# Designing a minibinder against an EfeO-type cupredoxin-like domain

The target is an EfeO-type cupredoxin-like domain-containing protein from Alphaproteobacteria.

Target sequence, possibly a single domain: MHAAMTAAAAGFALCASAALAEEFTVTMSGETYAPDRIRAATGDTIRFVNDDAANHNVFVPTAGHALDIGAQEPGEERTLVLRTPGIFQVECVIHPHMLLTVEVSG

Starting binder sequence: QETYEEAFLRMYARFRREIRERHPRRFEAGAPPPASPEEEAELQAMMREMQRSFAELRREFERQQ

In silico complex, binder last:
Amino acid sequence: MHAAMTAAAAGFALCASAALAEEFTVTMSGETYAPDRIRAATGDTIRFVNDDAANHNVFVPTAGHALDIGAQEPGEERTLVLRTPGIFQVECVIHPHMLLTVEVSG
Amino acid sequence: QETYEEAFLRMYARFRREIRERHPRRFEAGAPPPASPEEEAELQAMMREMQRSFAELRREFERQQ
């Protein structure tokens, strides 16, 4: 009687690969953020592009996420790395209807 | 003993309140039309003042290290 020993192949290679970090582009135009909602993960980035004729700023007045990226002149870009899980809002202080909601999973 | 974030949020609320007082139509419900050139120039000047104040706040916090 011969017992066949089945070697367990290293099937561990089929485990899900870690997703690569994503970059989202947010355009400021017509006194809006486009898109105005983002669902991201910790480690992702947002590239803010001012495609408007006026200066706008990227301000996060949410507790736990407070941040001032600064004013952006037409054509300027700024990058934000998403390090903290949670939900926060991005605002332009002088244009109160400019609002972006960001959800960061972690 | 106010933290940097608490001071940041308080200062933001102060500037937002000042803008609302001077430009109340910008805060009405719905999406208002873009500001006139004259109104936009004043709003931009207020934003520059805010940026200077936040830079000073940042320096004050760093000096408390």

Every structure and binding outcome described here is computed, not measured.

## Round 1: Valine in place of Met50

With valine in place of Met50, in the binder's second helix, the design ranks better and becomes the incumbent. Both side chains lie against the target's Phe59 and Val93, while binder Arg16 loses its packing with Val93. The contacts do not explain the gain, though a shorter, less flexible side chain may fill this hydrophobic spot more economically.

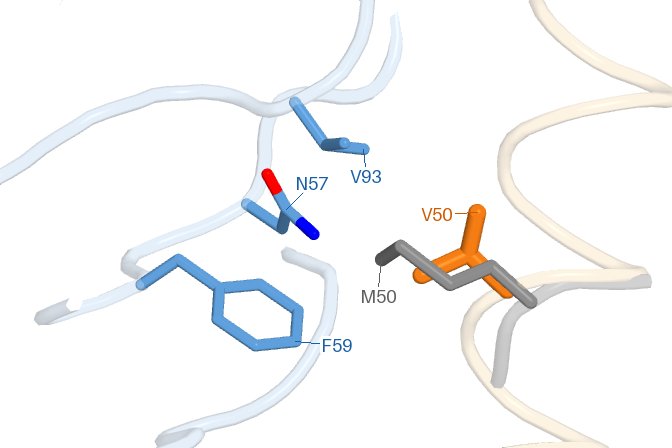
Valine (orange) in place of Met50 (gray), with target residues Asn57, Phe59 and Val93 in blue. Dashes in these pictures mark polar contacts in a single prediction; a bond that most other predictions lack is treated as absent in the text.

## Round 2: Serine in place of Gln44

Serine in place of Gln44, also in the second helix, brings a predicted loss and is discarded. Glutamine rests against the target's Asn55 and hydrogen-bonds to its backbone. Serine makes no lasting contact, probably because it is too short, and new contacts from binder Phe8 and Arg16 do not compensate.

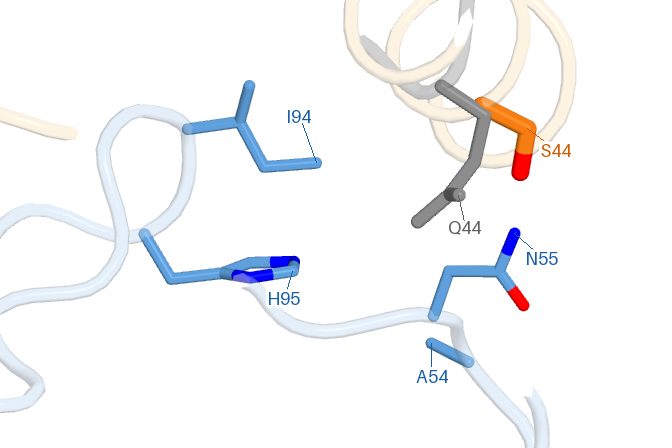
Serine in place of Gln44, with target Ala54, Asn55, Ile94 and His95.

## Round 3: Leucine in place of Pro34

Leucine in place of Pro34, in the binder's loop, leaves predicted binding essentially unchanged, so the incumbent stays. Proline has no consistent target partner, whereas leucine reaches the target's Gly30 and Glu31. A glycine and a charged residue presumably offer little hydrophobic surface to bury.

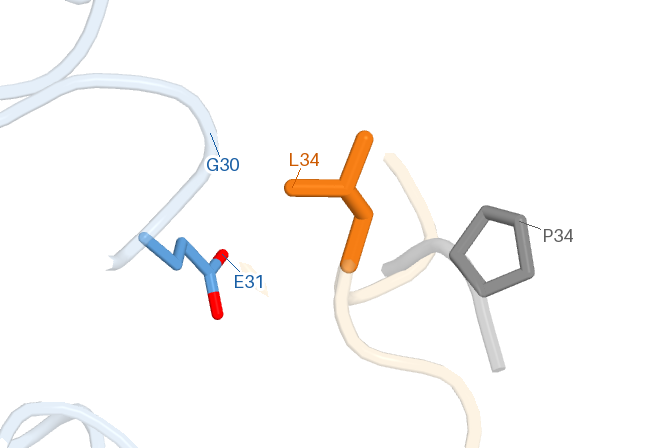
Leucine in place of Pro34, with target Gly30 and Glu31.

## Round 4: Lysine in place of Phe54

Lysine in place of Phe54, in the second helix, gives a large predicted gain and joins Val50 in the new incumbent. Phenylalanine leans on the target's Phe59. Lysine instead lies along the target's Asp68 and hydrogen-bonds to its backbone, suggesting that a long, positive side chain suits this acidic spot.

The first helix adjusts too. Binder Tyr12 leaves target Pro61 and Glu91 to pack against and hydrogen-bond with Asp68, and binder Leu9 gains contact with target Ala66.

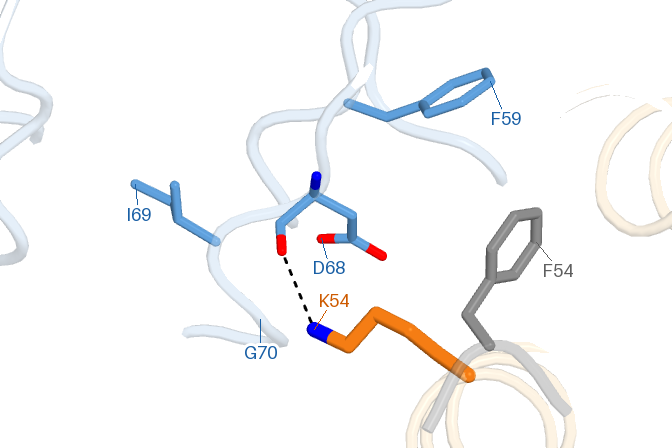
Lysine in place of Phe54, with target Phe59, Asp68, Ile69 and Gly70.

## Round 5: Phenylalanine in place of Gln51

The design ranks far worse with phenylalanine in place of Gln51, in the second helix, and the replacement is dropped. Glutamine hydrogen-bonds to the target's Asp68 and sits against Gly70 and Ala71. The ring touches all of these and Asn57, but the hydrogen bond is gone and binder Val50 loses contact with target Val93. An aromatic ring may be too bulky for this polar stretch.

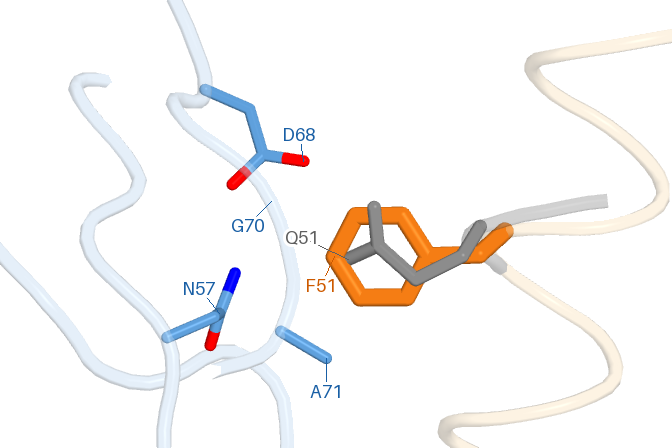
Phenylalanine in place of Gln51, with target Asn57, Asp68, Gly70 and Ala71.

## Round 6: Valine in place of Leu9

Predicted binding is reduced by valine in place of Leu9, in the first helix, so leucine remains. It covers the target's Pro61, Ala63 and Ala66, whereas valine only grazes Pro61 and Ala66. These small nonpolar residues seem to need leucine's extra reach.

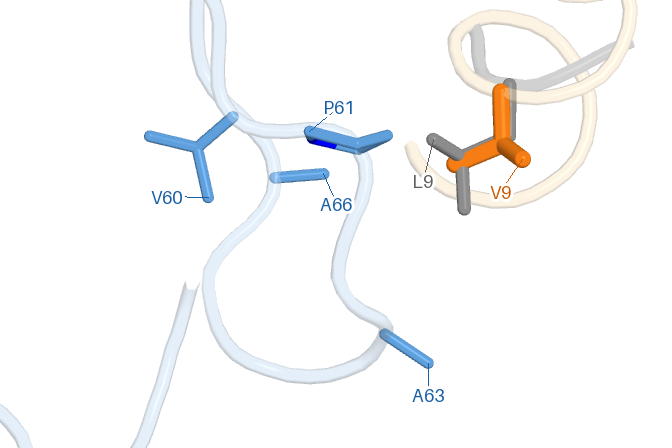
Valine in place of Leu9, with target Val60, Pro61, Ala63 and Ala66.

## Round 7: Threonine in place of Arg16

Threonine in place of Arg16, in the first helix, ranks about level with the incumbent and is not adopted. Arginine forms a salt bridge with the target's Glu91, hydrogen-bonds to the backbone of Cys92 and Val93, and lies against Val93. Threonine merely brushes Val93. The contacts would suggest a loss, but arginine's interactions may only just repay the cost of ordering it and stripping away its water.

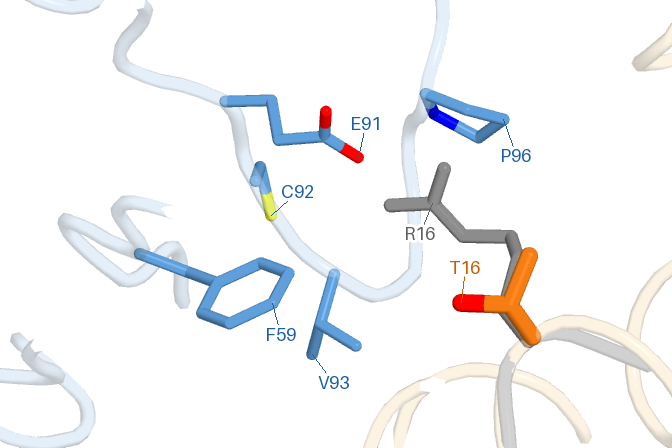
Threonine in place of Arg16, with target Phe59, Glu91, Cys92, Val93 and Pro96.

## Round 8: Tyrosine in place of Glu40

A large predicted loss follows from tyrosine in place of Glu40, in the second helix, and the incumbent stands. Glutamate hydrogen-bonds to the target's His95, despite sitting near the like charge of target Glu31. The tyrosine variant cannot be placed reliably on the target, so its contacts are unknown. The His95 bond may matter, or the ring may not fit.

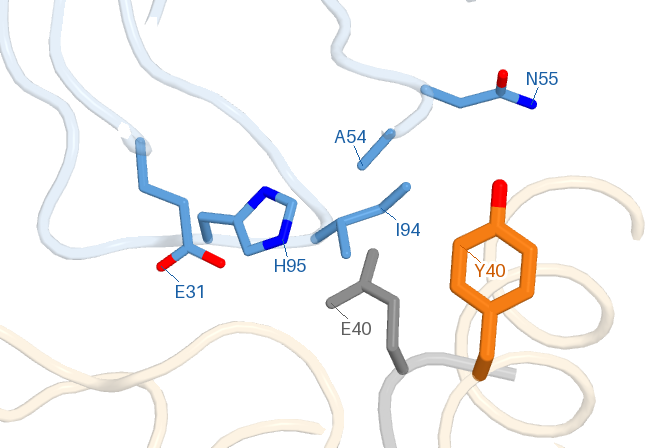
Tyrosine in place of Glu40, with target Glu31, Ala54, Asn55, Ile94 and His95.

## Round 9: Leucine in place of Tyr12

Leucine in place of Tyr12, in the first helix, ranks far worse and is rejected. Tyrosine spans the target's Phe59, Val93 and Asp68, with a hydrogen bond to the last. Leucine retains only Phe59, so hydrophobicity alone appears insufficient. Binder Lys54 gains a salt bridge to Asp68 without rescuing the design.

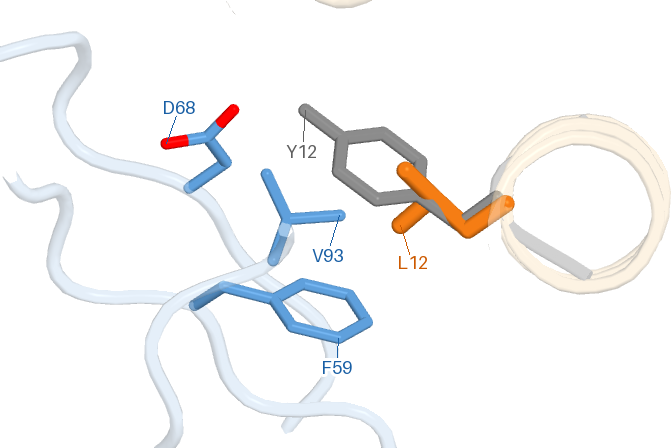
Leucine in place of Tyr12, with target Phe59, Asp68 and Val93.

## Round 10: Lysine in place of Tyr12

With lysine in place of Tyr12, predicted binding is reduced, though less sharply, and tyrosine stays. Lysine keeps the contact with target Phe59 and forms a salt bridge to Glu91, but gives up Val93 and Asp68. Its polar tip may recover part of what is lost with the ring.

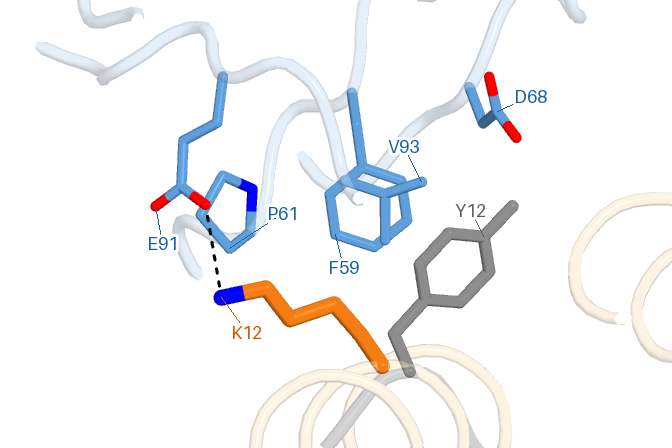
Lysine in place of Tyr12, with target Phe59, Pro61, Asp68, Glu91 and Val93.

## Round 11: Leucine in place of Phe8

Leucine in place of Phe8, in the first helix, makes no clear difference to predicted binding and is not carried forward. It preserves packing with the target's Phe59, Ala66 and Leu67, losing only Asp68, so aromaticity seems optional. Binder Tyr12 also returns from Asp68 to Pro61 and Glu91. Since this costs nothing evident, its opposite shift in round 4 is unlikely to explain that gain alone.

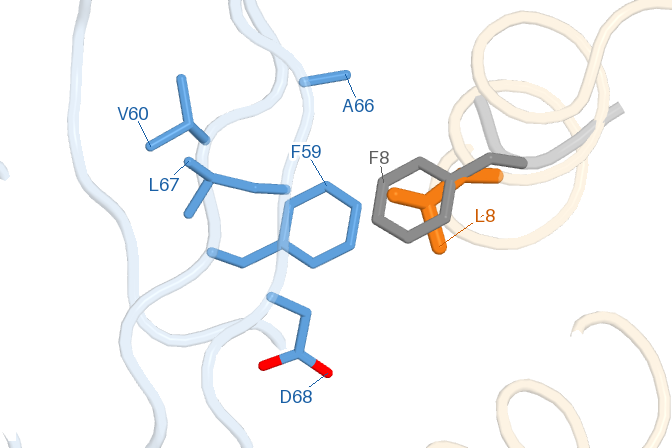
Leucine in place of Phe8, with target Phe59, Val60, Ala66, Leu67 and Asp68.

## Round 12: Tyrosine in place of Gln51

Tyrosine in place of Gln51 produces a large predicted loss, and glutamine is retained. Tyrosine keeps the hydrogen bond to target Asp68 and the packing with Gly70 and Ala71, and adds hydrogen bonds to Asn57 and the Ala71 backbone. These contacts do not account for the result. Because phenylalanine also fares badly, ring bulk is a likelier cause than missing hydrogen bonds.

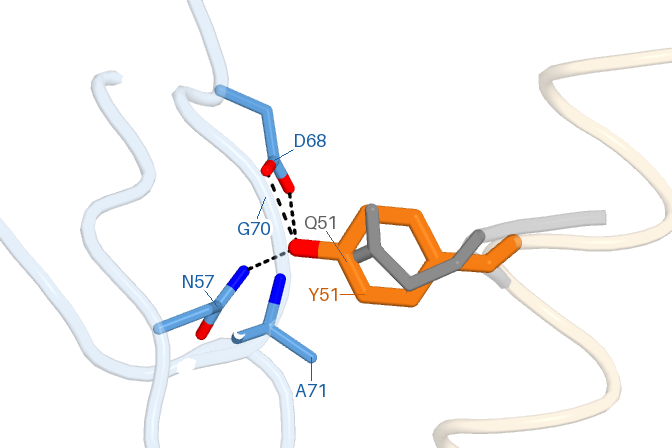
Tyrosine in place of Gln51, with target Asn57, Asp68, Gly70 and Ala71.

## Round 13: Methionine in place of Leu43

Predicted binding holds roughly steady with methionine in place of Leu43, in the second helix, and the incumbent is kept. Both residues rest on the target's Ile94, which appears to accept either nonpolar shape.

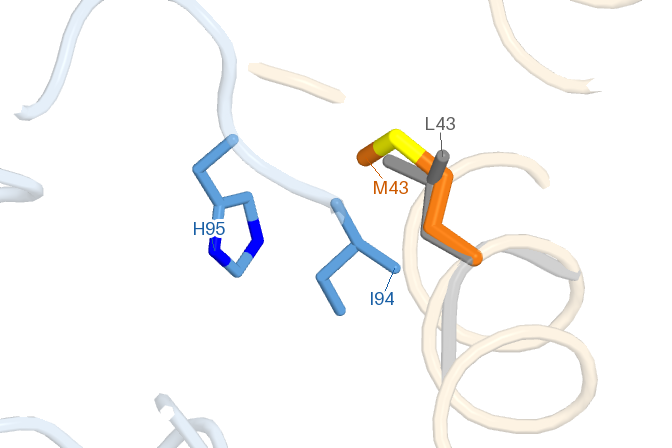
Methionine in place of Leu43, with target Ile94 and His95.

## Round 14: Tyrosine in place of Lys54

Tyrosine in place of Lys54 ranks far worse, so lysine stays. Like the original phenylalanine, the ring turns to target Phe59 and leaves Asp68. Binder Tyr12 also leaves Asp68, and Leu9 loses target Ala66. This near reversal of round 4 supports the inference that position 54 does best by engaging Asp68.

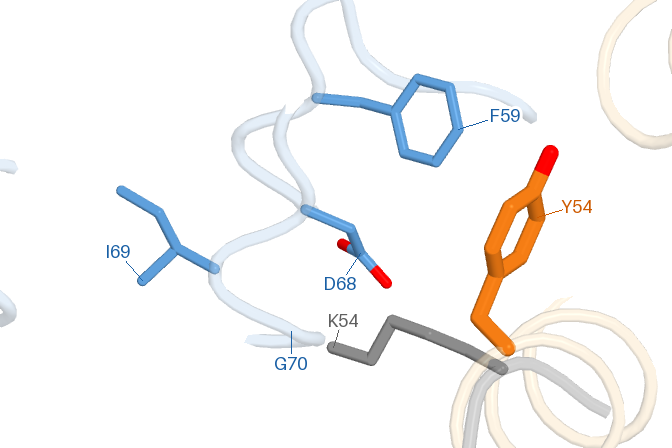
Tyrosine in place of Lys54, with target Phe59, Asp68, Ile69 and Gly70.

## Round 15: Arginine in place of Phe8

Arginine in place of Phe8 greatly reduces predicted binding and is set aside. No trustworthy bound arrangement emerges, so the cause is uncertain. Phenylalanine and leucine both cover target Phe59, Ala66 and Leu67, and burying a charge against that nonpolar patch is probably costly, even with Asp68 nearby.

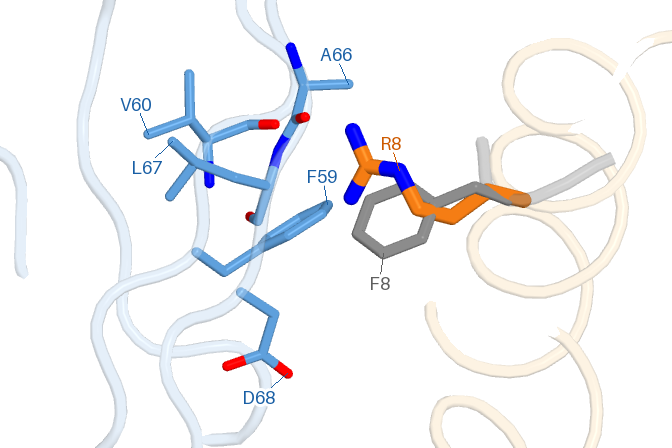
Arginine in place of Phe8, laid onto the incumbent's pose, with target Phe59, Val60, Ala66, Leu67 and Asp68.

## Round 16: Asparagine in place of Tyr12

The design ranks worse with asparagine in place of Tyr12, leaving the incumbent unchanged. Asparagine touches only target Phe59, and binder Lys54 trades its backbone hydrogen bond with Asp68 for a salt bridge. Every replacement at position 12 loses Val93 and Asp68, which suggests that tyrosine's span matters. The contacts do not show why asparagine suffers less than leucine.

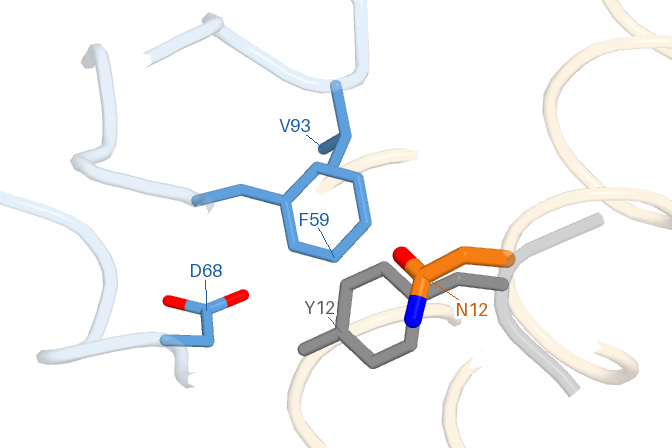
Asparagine in place of Tyr12, with target Phe59, Asp68 and Val93.

## Round 17: Arginine in place of Lys54

Arginine in place of Lys54 yields neither a clear predicted gain nor a loss, and lysine is kept. Arginine reproduces the packing and backbone hydrogen bond with target Asp68 and adds a salt bridge. Either long, basic side chain seems to serve, with no evident benefit from the extra ion pair.

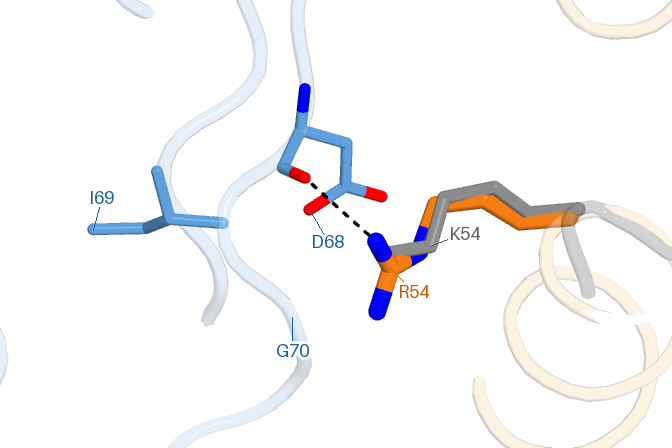
Arginine in place of Lys54, with target Asp68, Ile69 and Gly70.

## The final design

The best design carries valine in place of Met50 and lysine in place of Phe54. It ranks far better than the start, and its interface is predicted with confidence.

Final binder sequence: QETYEEAFLRMYARFRREIRERHPRRFEAGAPPPASPEEEAELQAMMREVQRSKAELRREFERQQ

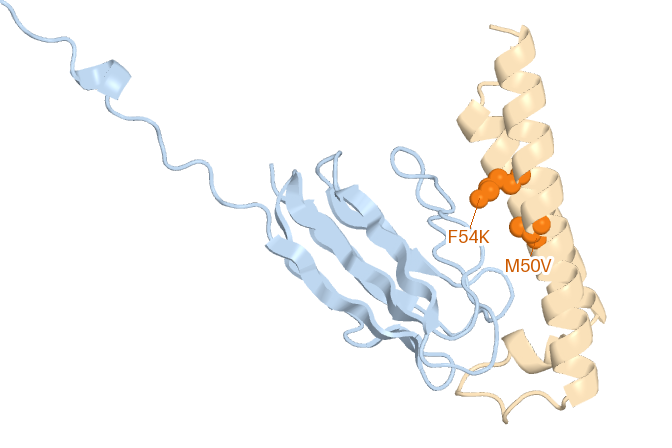
The final complex, with the target in pale blue, the binder in pale orange and the side chains that differ from the start as orange spheres.

## What the target wants from a binder

The predictions favor nonpolar cover for the target's hydrophobic surface. That means phenylalanine or leucine at binder position 8 against Phe59, Ala66 and Leu67, leucine at 9 against Pro61 and the nearby alanines, and valine over methionine at 50 against Val93. Position 43 accepts leucine or methionine against Ile94.

Around target Asp68, they favor tyrosine at binder position 12, glutamine at 51, and lysine or arginine at 54. Binder Gln44 and Glu40, which hydrogen-bond to target Asn55 and His95, are also worth keeping. Positions 16 and 34 tolerate the replacements tried, while other contacts, such as those from the binder's loop to target Pro96 and His97, remain untested.

The predictions disfavor aromatic rings at 51 and 54, tyrosine at 40, arginine at 8, and shortened side chains at 9, 12 and 44. Added hydrogen bonds or salt bridges do not in themselves improve predicted binding here, and a side chain's size and chemistry appear to matter more than how much it touches.